The target is a DUF1326 domain-containing protein from Bacteria.

Target sequence: MTDPGWAMKGELVLSCNCTVFCPCVLSLGSHPPTEGYCQTWAGFRIDAGHFGEVDLSGLNLGLIMEIPGYMSRGNWTAGLFIDIRASVYAVKALTKIFTGKAGGTTSLLSILVGKFLGVEQVPITYETRDKTRIFQIPKIIDGAVTPIAGKDRDKDTVITNSEYWIAPEIIVARSDKSKMRAFGRNWNFAGRSAEICKLDWRGP

Starting binder, a nanobody numbered sequentially along the chain: QVQLVESGGGLVQPGRSLRLSCAASGYILRGGYVAWYRQAPGKQRELVASIFGENLTKYADSVKGRFTISRDNGKNTVYLQMNSLKPEDTAVYYCNVGPGRYWGQGTQVTVSS

Computed backbone of the complex, before any changes:
């Protein structure tokens, strides 16, 4: 008898307060963020996913994180937004996954997160217009993230072959809009660091 | 390419100690996430201890104060020091890295009179 298998495939976008593309990504958190701390929100679109028999396909999520110093030193604060369409079983499954209690790709969150602010079920949209990812949670997150053009203006700037836990390939991006208000926080990262990754996580 | 080899298991009496090792090849353990899991017959696999970065550690409540996870970067090896062993610690112990990506084959720990 094995633990419930889970998988999530889709896309994610992440926006943070770093003034240049975050140095934590390549250093696996051994280099401090540009401001000495990191504030970030991430948006997730699950195109296909499951947790045992629970279907996660078609659901969106939001995550906020506060990292007081070096990423690898932990003591993060996190809060989770789950698609209003999620069943009670999907909410439980996604909460396990995003708190690192389901093993697999996200298991490191159980050691890194020191304070969990809670879960809110809310309407969440994740859309792509041209190359821009638009992530919105009404009254909470208003985000638009655009890849930075590469040497070939028709292609993105991409980091590949990375040991970054989120994904091995990372599209370097910038936030066109990045407003977040929740849990007593009020953030704006317009013009600052962002990334776009293929979501391809699994466990246990 | 990536290979994890657990060792150090065995049969011991209650109250005794064992030290498990997880040696990695093809994967650098320095600074990364490494976890020990265990699975007893008929039970689900459970997280026992984890280590990340330089010295960030976390333990299951059932093993706190008895087990210690540590890392030797020079040997690319993670250890689980298991003191004051109890019959309920009987299980196959697995090393996991990457997180969730790579698993060892496991080492049996049996605590019995």

Every structure and every ranking below comes from computation, not from an experiment.

## Variant 1: L56S/K58L/P99Y

What happens when three binder loop residues change together? In the starting design, the first reference, L56 in CDR2 packs against target residues I111 and L112. Nearby K58 packs on I111, and its side chain hydrogen-bonds to the backbone of S110. In CDR3, P99 packs on T105 and L108 and shares a backbone-to-backbone hydrogen bond with T105. The substitutions are L56S, K58L and P99Y.

Result: the variant ranks far lower and is expected to reduce affinity strongly, so the starting design remains the reference. The model settles on no reliable placement, which leaves no new contacts to read. A likely factor is swapped polarity: serine is a poor match for I111 and L112, while leucine cannot replace lysine's hydrogen bond. The three effects cannot be separated.

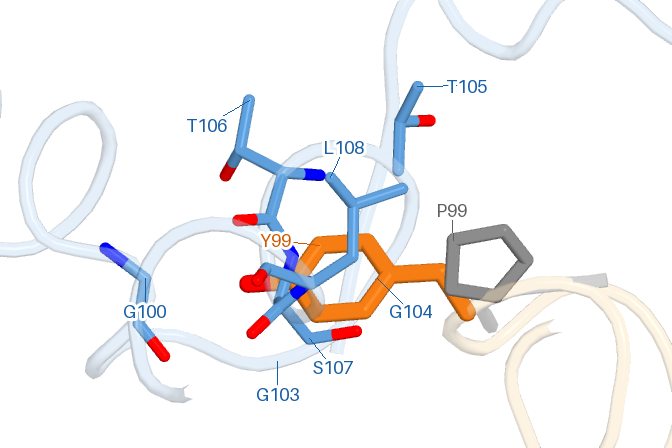
P99Y laid onto the earlier design's pose, with the old side chain gray, the new one orange and target residues including T105 and L108 blue. Here and below, any dashes link polar atoms that lie close in one sampled model; the discussion ignores those that don't recur across predictions.

## Variant 2: L56F/P99V/G100D

Could a larger hydrophobic residue serve better at binder position 56? L56F tests this on the side that meets target I111 and L112. It comes with P99V, at the residue resting on T105 and L108, and G100D, where the glycine only grazes G104 and P204.

Result: this variant also ranks far lower, and the reference is unchanged. Its binding pose is too uncertain to show what the new side chains touch. Phenylalanine keeps the hydrophobic character but is bulkier than leucine, so size may matter here; the other two substitutions could equally be responsible.

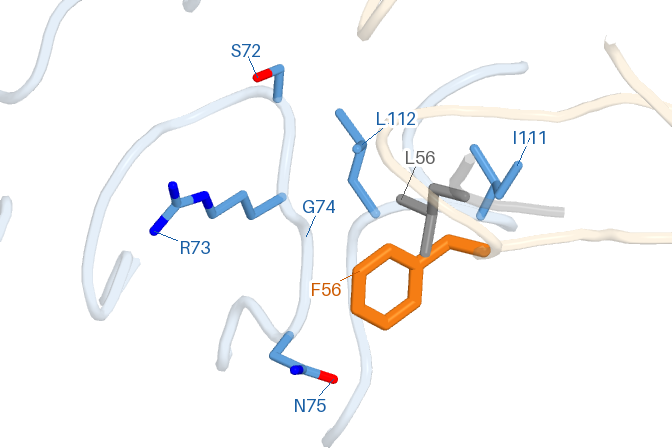
L56F beside target residues S72, R73, I111 and L112.

## Variant 3: Y33N/S50Y/P99R

How much does the binder's Y33 matter? This CDR1 residue packs on target residues S107, L108 and I111. Here it becomes asparagine, while S50Y enlarges a CDR2 residue that has only slight contact with I111, and P99R replaces the proline at T105 and L108.

Result: a large drop in rank, with affinity expected to fall, and the reference stays in place. No dependable arrangement emerges from the model. Asparagine is smaller than tyrosine and has no aromatic ring, which probably weakens the cover over L108 and I111, but the charged R99 and bulky Y50 are also candidates.

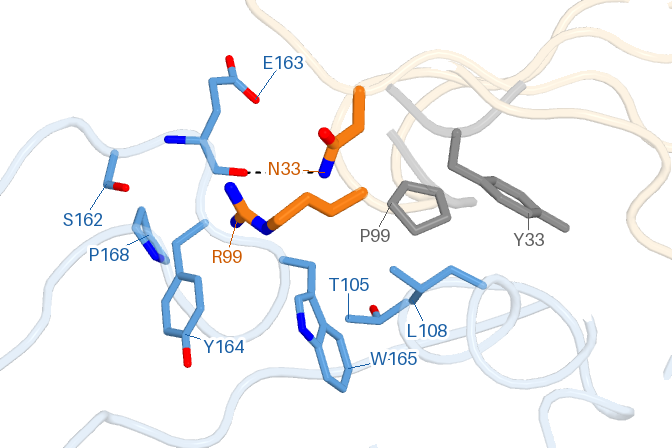
P99R and Y33N near target residues T105, L108, E163 and W165.

## Variant 4: P99A

What if P99 changes alone? The binder's proline packs on target residues T105 and L108 and has its backbone hydrogen bond to T105. Alanine is also small and nonpolar, but it lacks the proline ring.

Result: P99A ranks lower and is expected to reduce affinity, so the reference does not move. As a single substitution, it ties the loss to this position. The new contacts cannot be read with confidence, but the missing ring plausibly means less packing on T105 and L108.

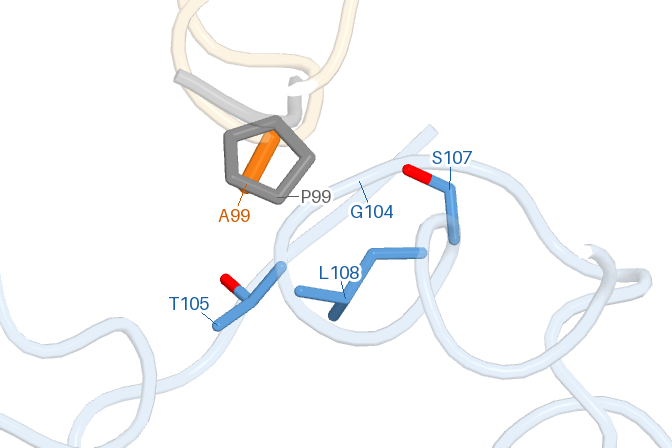
P99A beside target residues G104, T105, S107 and L108.

## Variant 5: Y33P/I51N

Can another ring-containing residue stand in for Y33? Y33P removes the aromatic side chain that covers target S107, L108 and I111. I51N, in CDR2, puts a polar group where the binder's isoleucine only brushes I111.

Result: the variant ranks far lower, and the reference holds. The computed pose is again unreliable. Proline's ring is small and not aromatic, so lost packing at position 33 is a reasonable suspicion, though I51N may contribute.

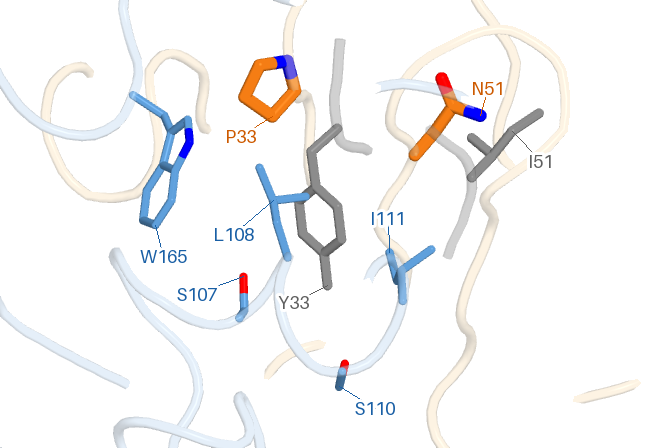
Y33P and I51N near target residues S107, L108, S110 and I111.

## Variant 6: G53S/L56Y/G100A

Would modest additions in two loops help? G53S adds a small polar side chain where the binder's glycine lightly meets target S72. L56Y puts a large aromatic residue in place of the leucine on I111 and L112. G100A adds one methyl group beside G104 and P204.

Result: affinity is expected to fall strongly, and the reference remains. There is no trustworthy set of new contacts. L56Y makes the largest change in size, and its bulk may be hard to accommodate beside I111 and L112, but the bundle does not prove that.

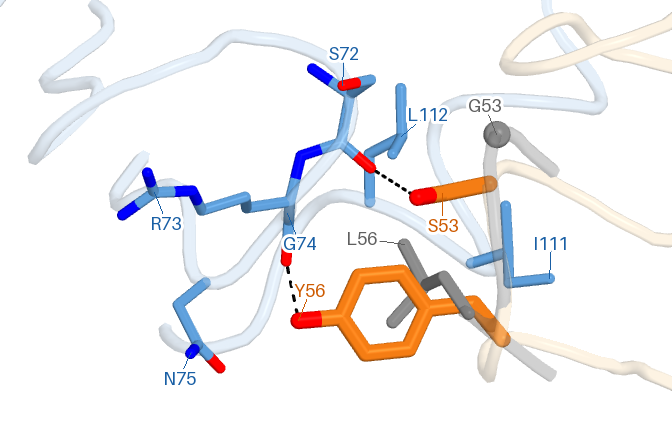
L56Y and G53S near target residues S72, R73, I111 and L112.

## Variant 7: Y27W/Y33W/P99R

What do two tryptophans in CDR1 do alongside an arginine in CDR3? The binder's Y27 makes slight contact with target E163, and Y33 packs on S107, L108 and I111. Both become tryptophan, while P99R again replaces the proline at T105 and L108.

Result: the variant ranks far lower, and the reference does not change. The model cannot place the binder securely. Arginine trades a compact nonpolar residue for a long charged one, a plausible cost at L108, but the tryptophans are not cleared by this test.

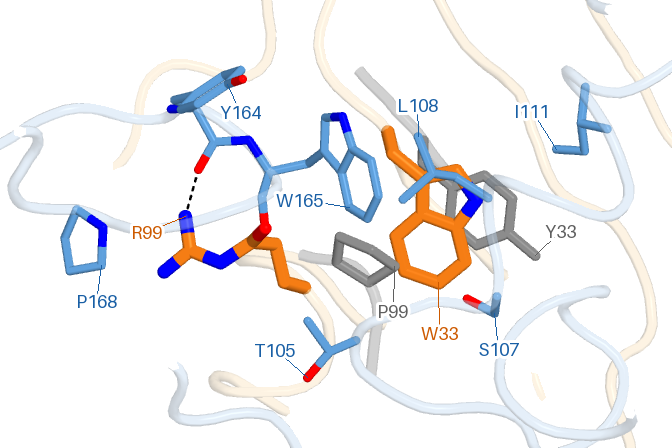
P99R and Y33W near target residues T105, L108, I111 and W165.

## Variant 8: Y33W

And Y33W by itself? The binder's tyrosine already packs on target S107, L108 and I111; tryptophan keeps the aromatic character and adds surface.

Result: Y33W ranks higher and is expected to enhance affinity, so it becomes the new reference. W33 packs on the same three residues, while the backbone hydrogen bond between P99 and T105 disappears. The contact list does not explain the gain; a larger aromatic surface is one possible reason. The result also suggests that Y33W was not what sank the previous variant.

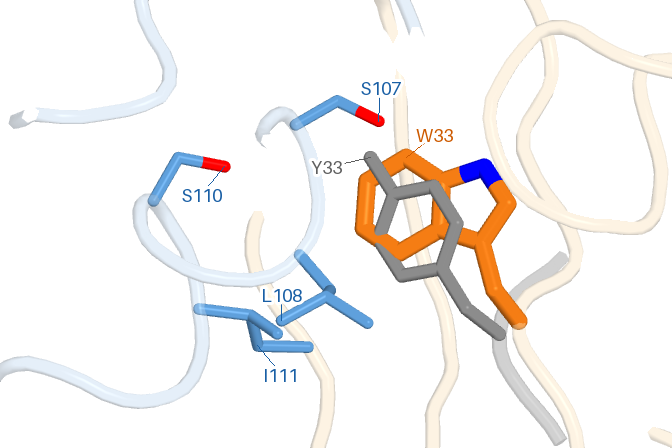
Y33W beside target residues S107, L108, S110 and I111.

## Variant 9: G98N/G100A

Can two CDR3 glycines be put to use? In the reference, the binder's G98 has no steady contact with the target, and G100 only skims G104 and P204. The substitutions are G98N and G100A.

Result: the pair ranks far higher and is expected to enhance affinity strongly. It is carried forward with W33 as the new reference. The side chain of N98 hydrogen-bonds to both the backbone and the side chain of E163, and A100 packs on G104 and T105. Elsewhere, Y27 now packs on E163, and Y37 packs on P204 and hydrogen-bonds to the backbone of G104. W33 loses I111, and Q44 loses T2. The polar asparagine probably suits the charged E163, though the pair's gain cannot be divided.

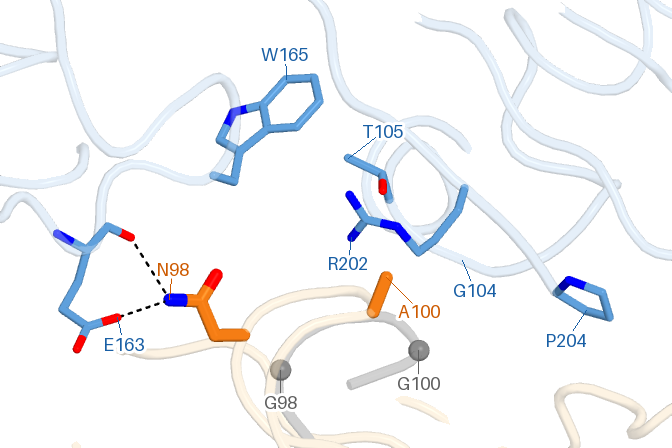
G100A and G98N near target residues G104, T105, E163 and P204.

## Variant 10: L56Q/K58L/P99L

Does the improved reference tolerate a reshuffling of polar and nonpolar residues? The binder's L56 now packs on target R73 and I111. K58 packs on S110 and I111 and keeps its hydrogen bond to the S110 backbone. P99 packs on T105, L108 and W165. They become glutamine, leucine and leucine.

Result: a far lower rank, so the reference stays. The binder adopts a different pose: Q56 has only faint contact with H31, L58 packs on Y70, and L99 packs on M71, S72, L108 and L112. Losing lysine's hydrogen bond to S110 may help to unseat the original arrangement, but no single substitution can be blamed.

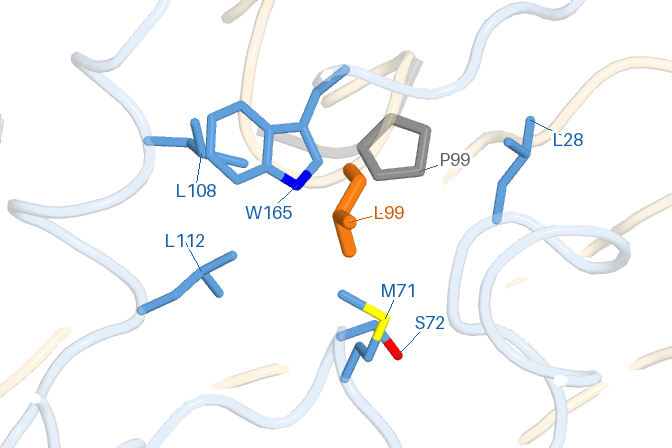
P99L, with the old binder laid onto the new pose, near target residues M71, S72, L108 and L112.

## Variant 11: Y27F/S50P/G53A

What if one hydroxyl goes and two CDR2 residues change? The binder's Y27 packs on target E163, S50 slightly touches I111, and G53 slightly touches S72. The substitutions are Y27F, S50P and G53A.

Result: the variant ranks far lower, and the reference is kept. P50 packs on I111 and A53 on S72, yet F27 has no steady contact. The pose shifts: W33 regains I111, L56 gains L112, and the N98 side chain trades the E163 backbone for that of T105. Y37 loses both G104 and P204. Those losses may outweigh the added packing, but the contacts do not settle which substitution causes them.

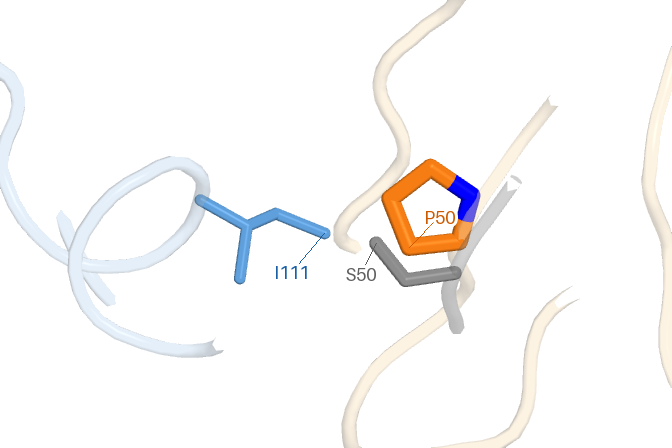
S50P beside target residue I111.

## Variant 12: W33Y/S50H/I51L

Does tryptophan still need to be at position 33? In the reference, the binder's W33 packs on target S107 and L108, while S50 and I51 each make slight contact with I111. This variant restores tyrosine with W33Y and adds S50H and I51L.

Result: the variant ranks higher, is expected to enhance affinity, and becomes the new reference. Y33 hydrogen-bonds with S107 and packs on L108. H50 packs on S107 and I111 and hydrogen-bonds with S110, while L51 still only grazes I111. K58 no longer packs on I111. Histidine's larger, polar ring plausibly suits this mixed patch, but the gain belongs to the three substitutions together.

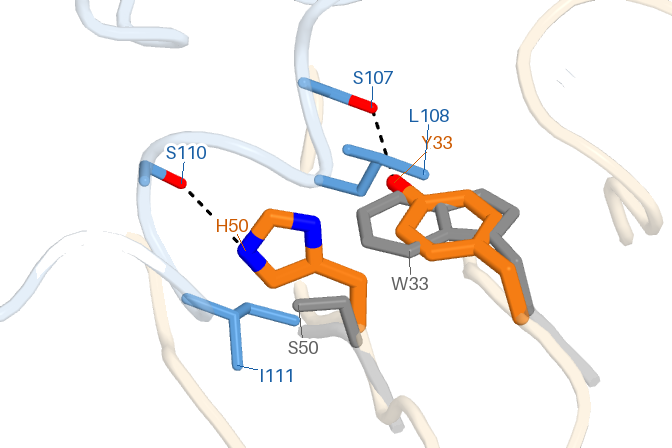
W33Y and S50H near target residues S107, L108, S110 and I111.

## Variant 13: L56Y/R101S/Y102N

How does the binder fare when residues facing E163 are trimmed? The side chain of R101 hydrogen-bonds to the backbones of target S162 and Y164 and forms a salt bridge with E163. Y102 packs on E163 and hydrogen-bonds with it. R101S and Y102N replace them, and L56Y alters the contact with R73 and I111.

Result: affinity is expected to fall strongly, and the reference stands. No new interface can be assigned with confidence. Uncharged serine cannot keep the salt bridge with E163, a likely part of the loss, though L56Y and Y102N cloud the account.

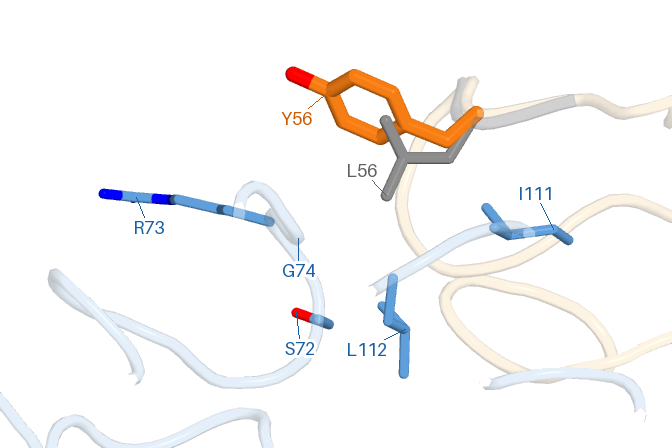
L56Y laid onto the earlier design's pose near target residues S72, R73, I111 and L112.

## Variant 14: L56Y/R101D

What if the charge at position 101 is reversed? R101D replaces the binder's arginine, which pairs with target E163 and hydrogen-bonds to the backbones of S162 and Y164. L56Y again changes the leucine on R73 and I111.

Result: the variant ranks far lower, leaving the reference as it was. The predicted placement is not dependable. Aspartate and E163 are both negative, so repulsion probably replaces attraction; L56Y may add its own cost.

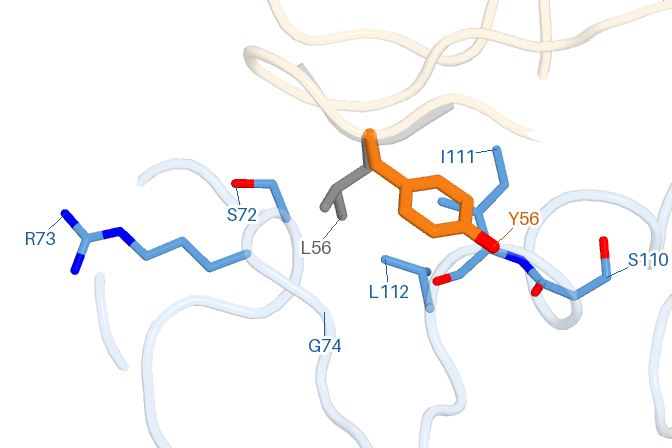
L56Y laid onto the earlier design's pose near target residues R73, S110, I111 and L112.

## Variant 15: F52N/T57N

Is an aromatic residue needed at binder position 52? F52 packs on target S72 and L112, while T57 has slight contact with I111. Both become asparagine.

Result: a far lower rank, and no change of reference. The model gives no firm replacement contacts. Asparagine is smaller and polar, so lost hydrophobic packing on L112 is the likelier explanation, although T57N was not tested separately.

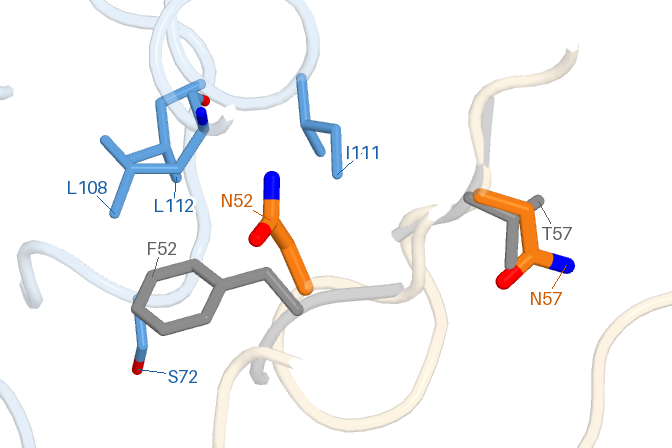
F52N and T57N laid onto the earlier design's pose near target residues S72, L108, I111 and L112.

## Variant 16: H50N/Y102L

Can a smaller polar residue replace H50 while a nonpolar one replaces Y102? The binder's H50 packs on target S107 and I111 and hydrogen-bonds with S110. Y102 packs on E163 and hydrogen-bonds with it. The substitutions are H50N and Y102L.

Result: the variant ranks far lower, and the reference remains. N50 keeps only the packing on I111, and L102 has no steady contact. The pose shifts: R30 gains a salt bridge with E163, and Y33 packs on S107 and I111 but loses its hydrogen bond to S107. Y27 loses E163, and Y37 loses its hydrogen bond to G104. Leucine cannot hydrogen-bond with E163 through its side chain, a probable cost alongside H50N.

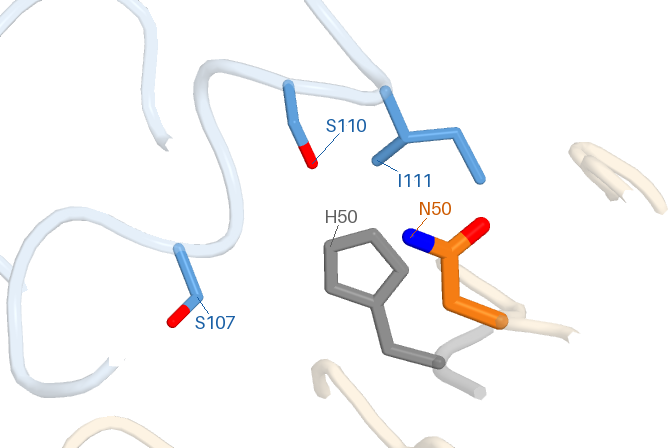
H50N beside target residues S107, S110 and I111.

## Variant 17: H50K/P99S

Would a positive charge work at position 50? H50K replaces the histidine that touches target S107, S110 and I111. P99S replaces the proline packed on T105, L108 and W165.

Result: the variant is expected to reduce affinity strongly, and the reference is retained. The pose is too uncertain to give new contacts. Serine is polar and lacks proline's ring, which probably weakens packing on L108 and W165; the share due to H50K is unknown.

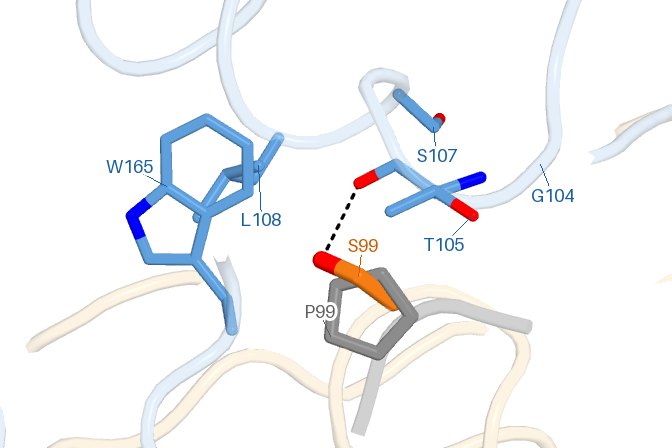
P99S near target residues T105, S107, L108 and W165.

## The best design

The best-ranked design carries S50H, I51L, G98N and G100A relative to the start, with tyrosine back at position 33. It ranks far higher than the starting design, and its modelled interface is confident.

Final binder sequence: QVQLVESGGGLVQPGRSLRLSCAASGYILRGGYVAWYRQAPGKQRELVAHLFGENLTKYADSVKGRFTISRDNGKNTVYLQMNSLKPEDTAVYYCNVNPARYWGQGTQVTVSS

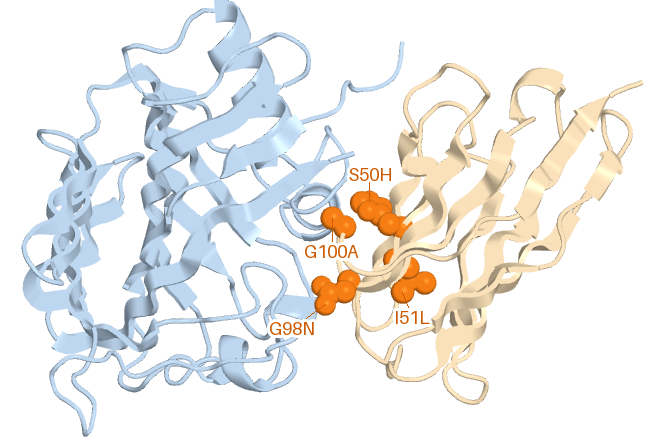
The whole final complex, with the target pale blue, the binder pale orange and the side chains that differ from the start shown as orange spheres.

## What this target wants from a binder

The predictions favor a compact nonpolar contact at binder position 99, over target T105, L108 and W165. Proline is the best residue tried there. Alanine alone ranks lower, and every bundle that replaces P99 also fails.

Around target L108, I111 and L112, they favor an aromatic residue at 33, phenylalanine at 52 and leucine at 56. At 33, tryptophan helps the starting design, yet tyrosine sits in the best one; asparagine and proline appear only in failing bundles. Polar or bulkier replacements for L56 always rank far lower, but never alone, so the warning is provisional. The same doubt applies to F52N.

At the polar edge, K58 is worth keeping for its hydrogen bond to the S110 backbone, since both bundles with K58L fail. Histidine at 50 spans S107, S110 and I111 in the best design; tyrosine, proline, asparagine and lysine there all belong to losing bundles.

Target E163 favors polar or positively charged partners: N98, R101 and Y102 all engage it. A negative charge at 101 looks especially unwise. A100 succeeds beside N98, but G100A also appears in a failed bundle, so its value may depend on its surroundings.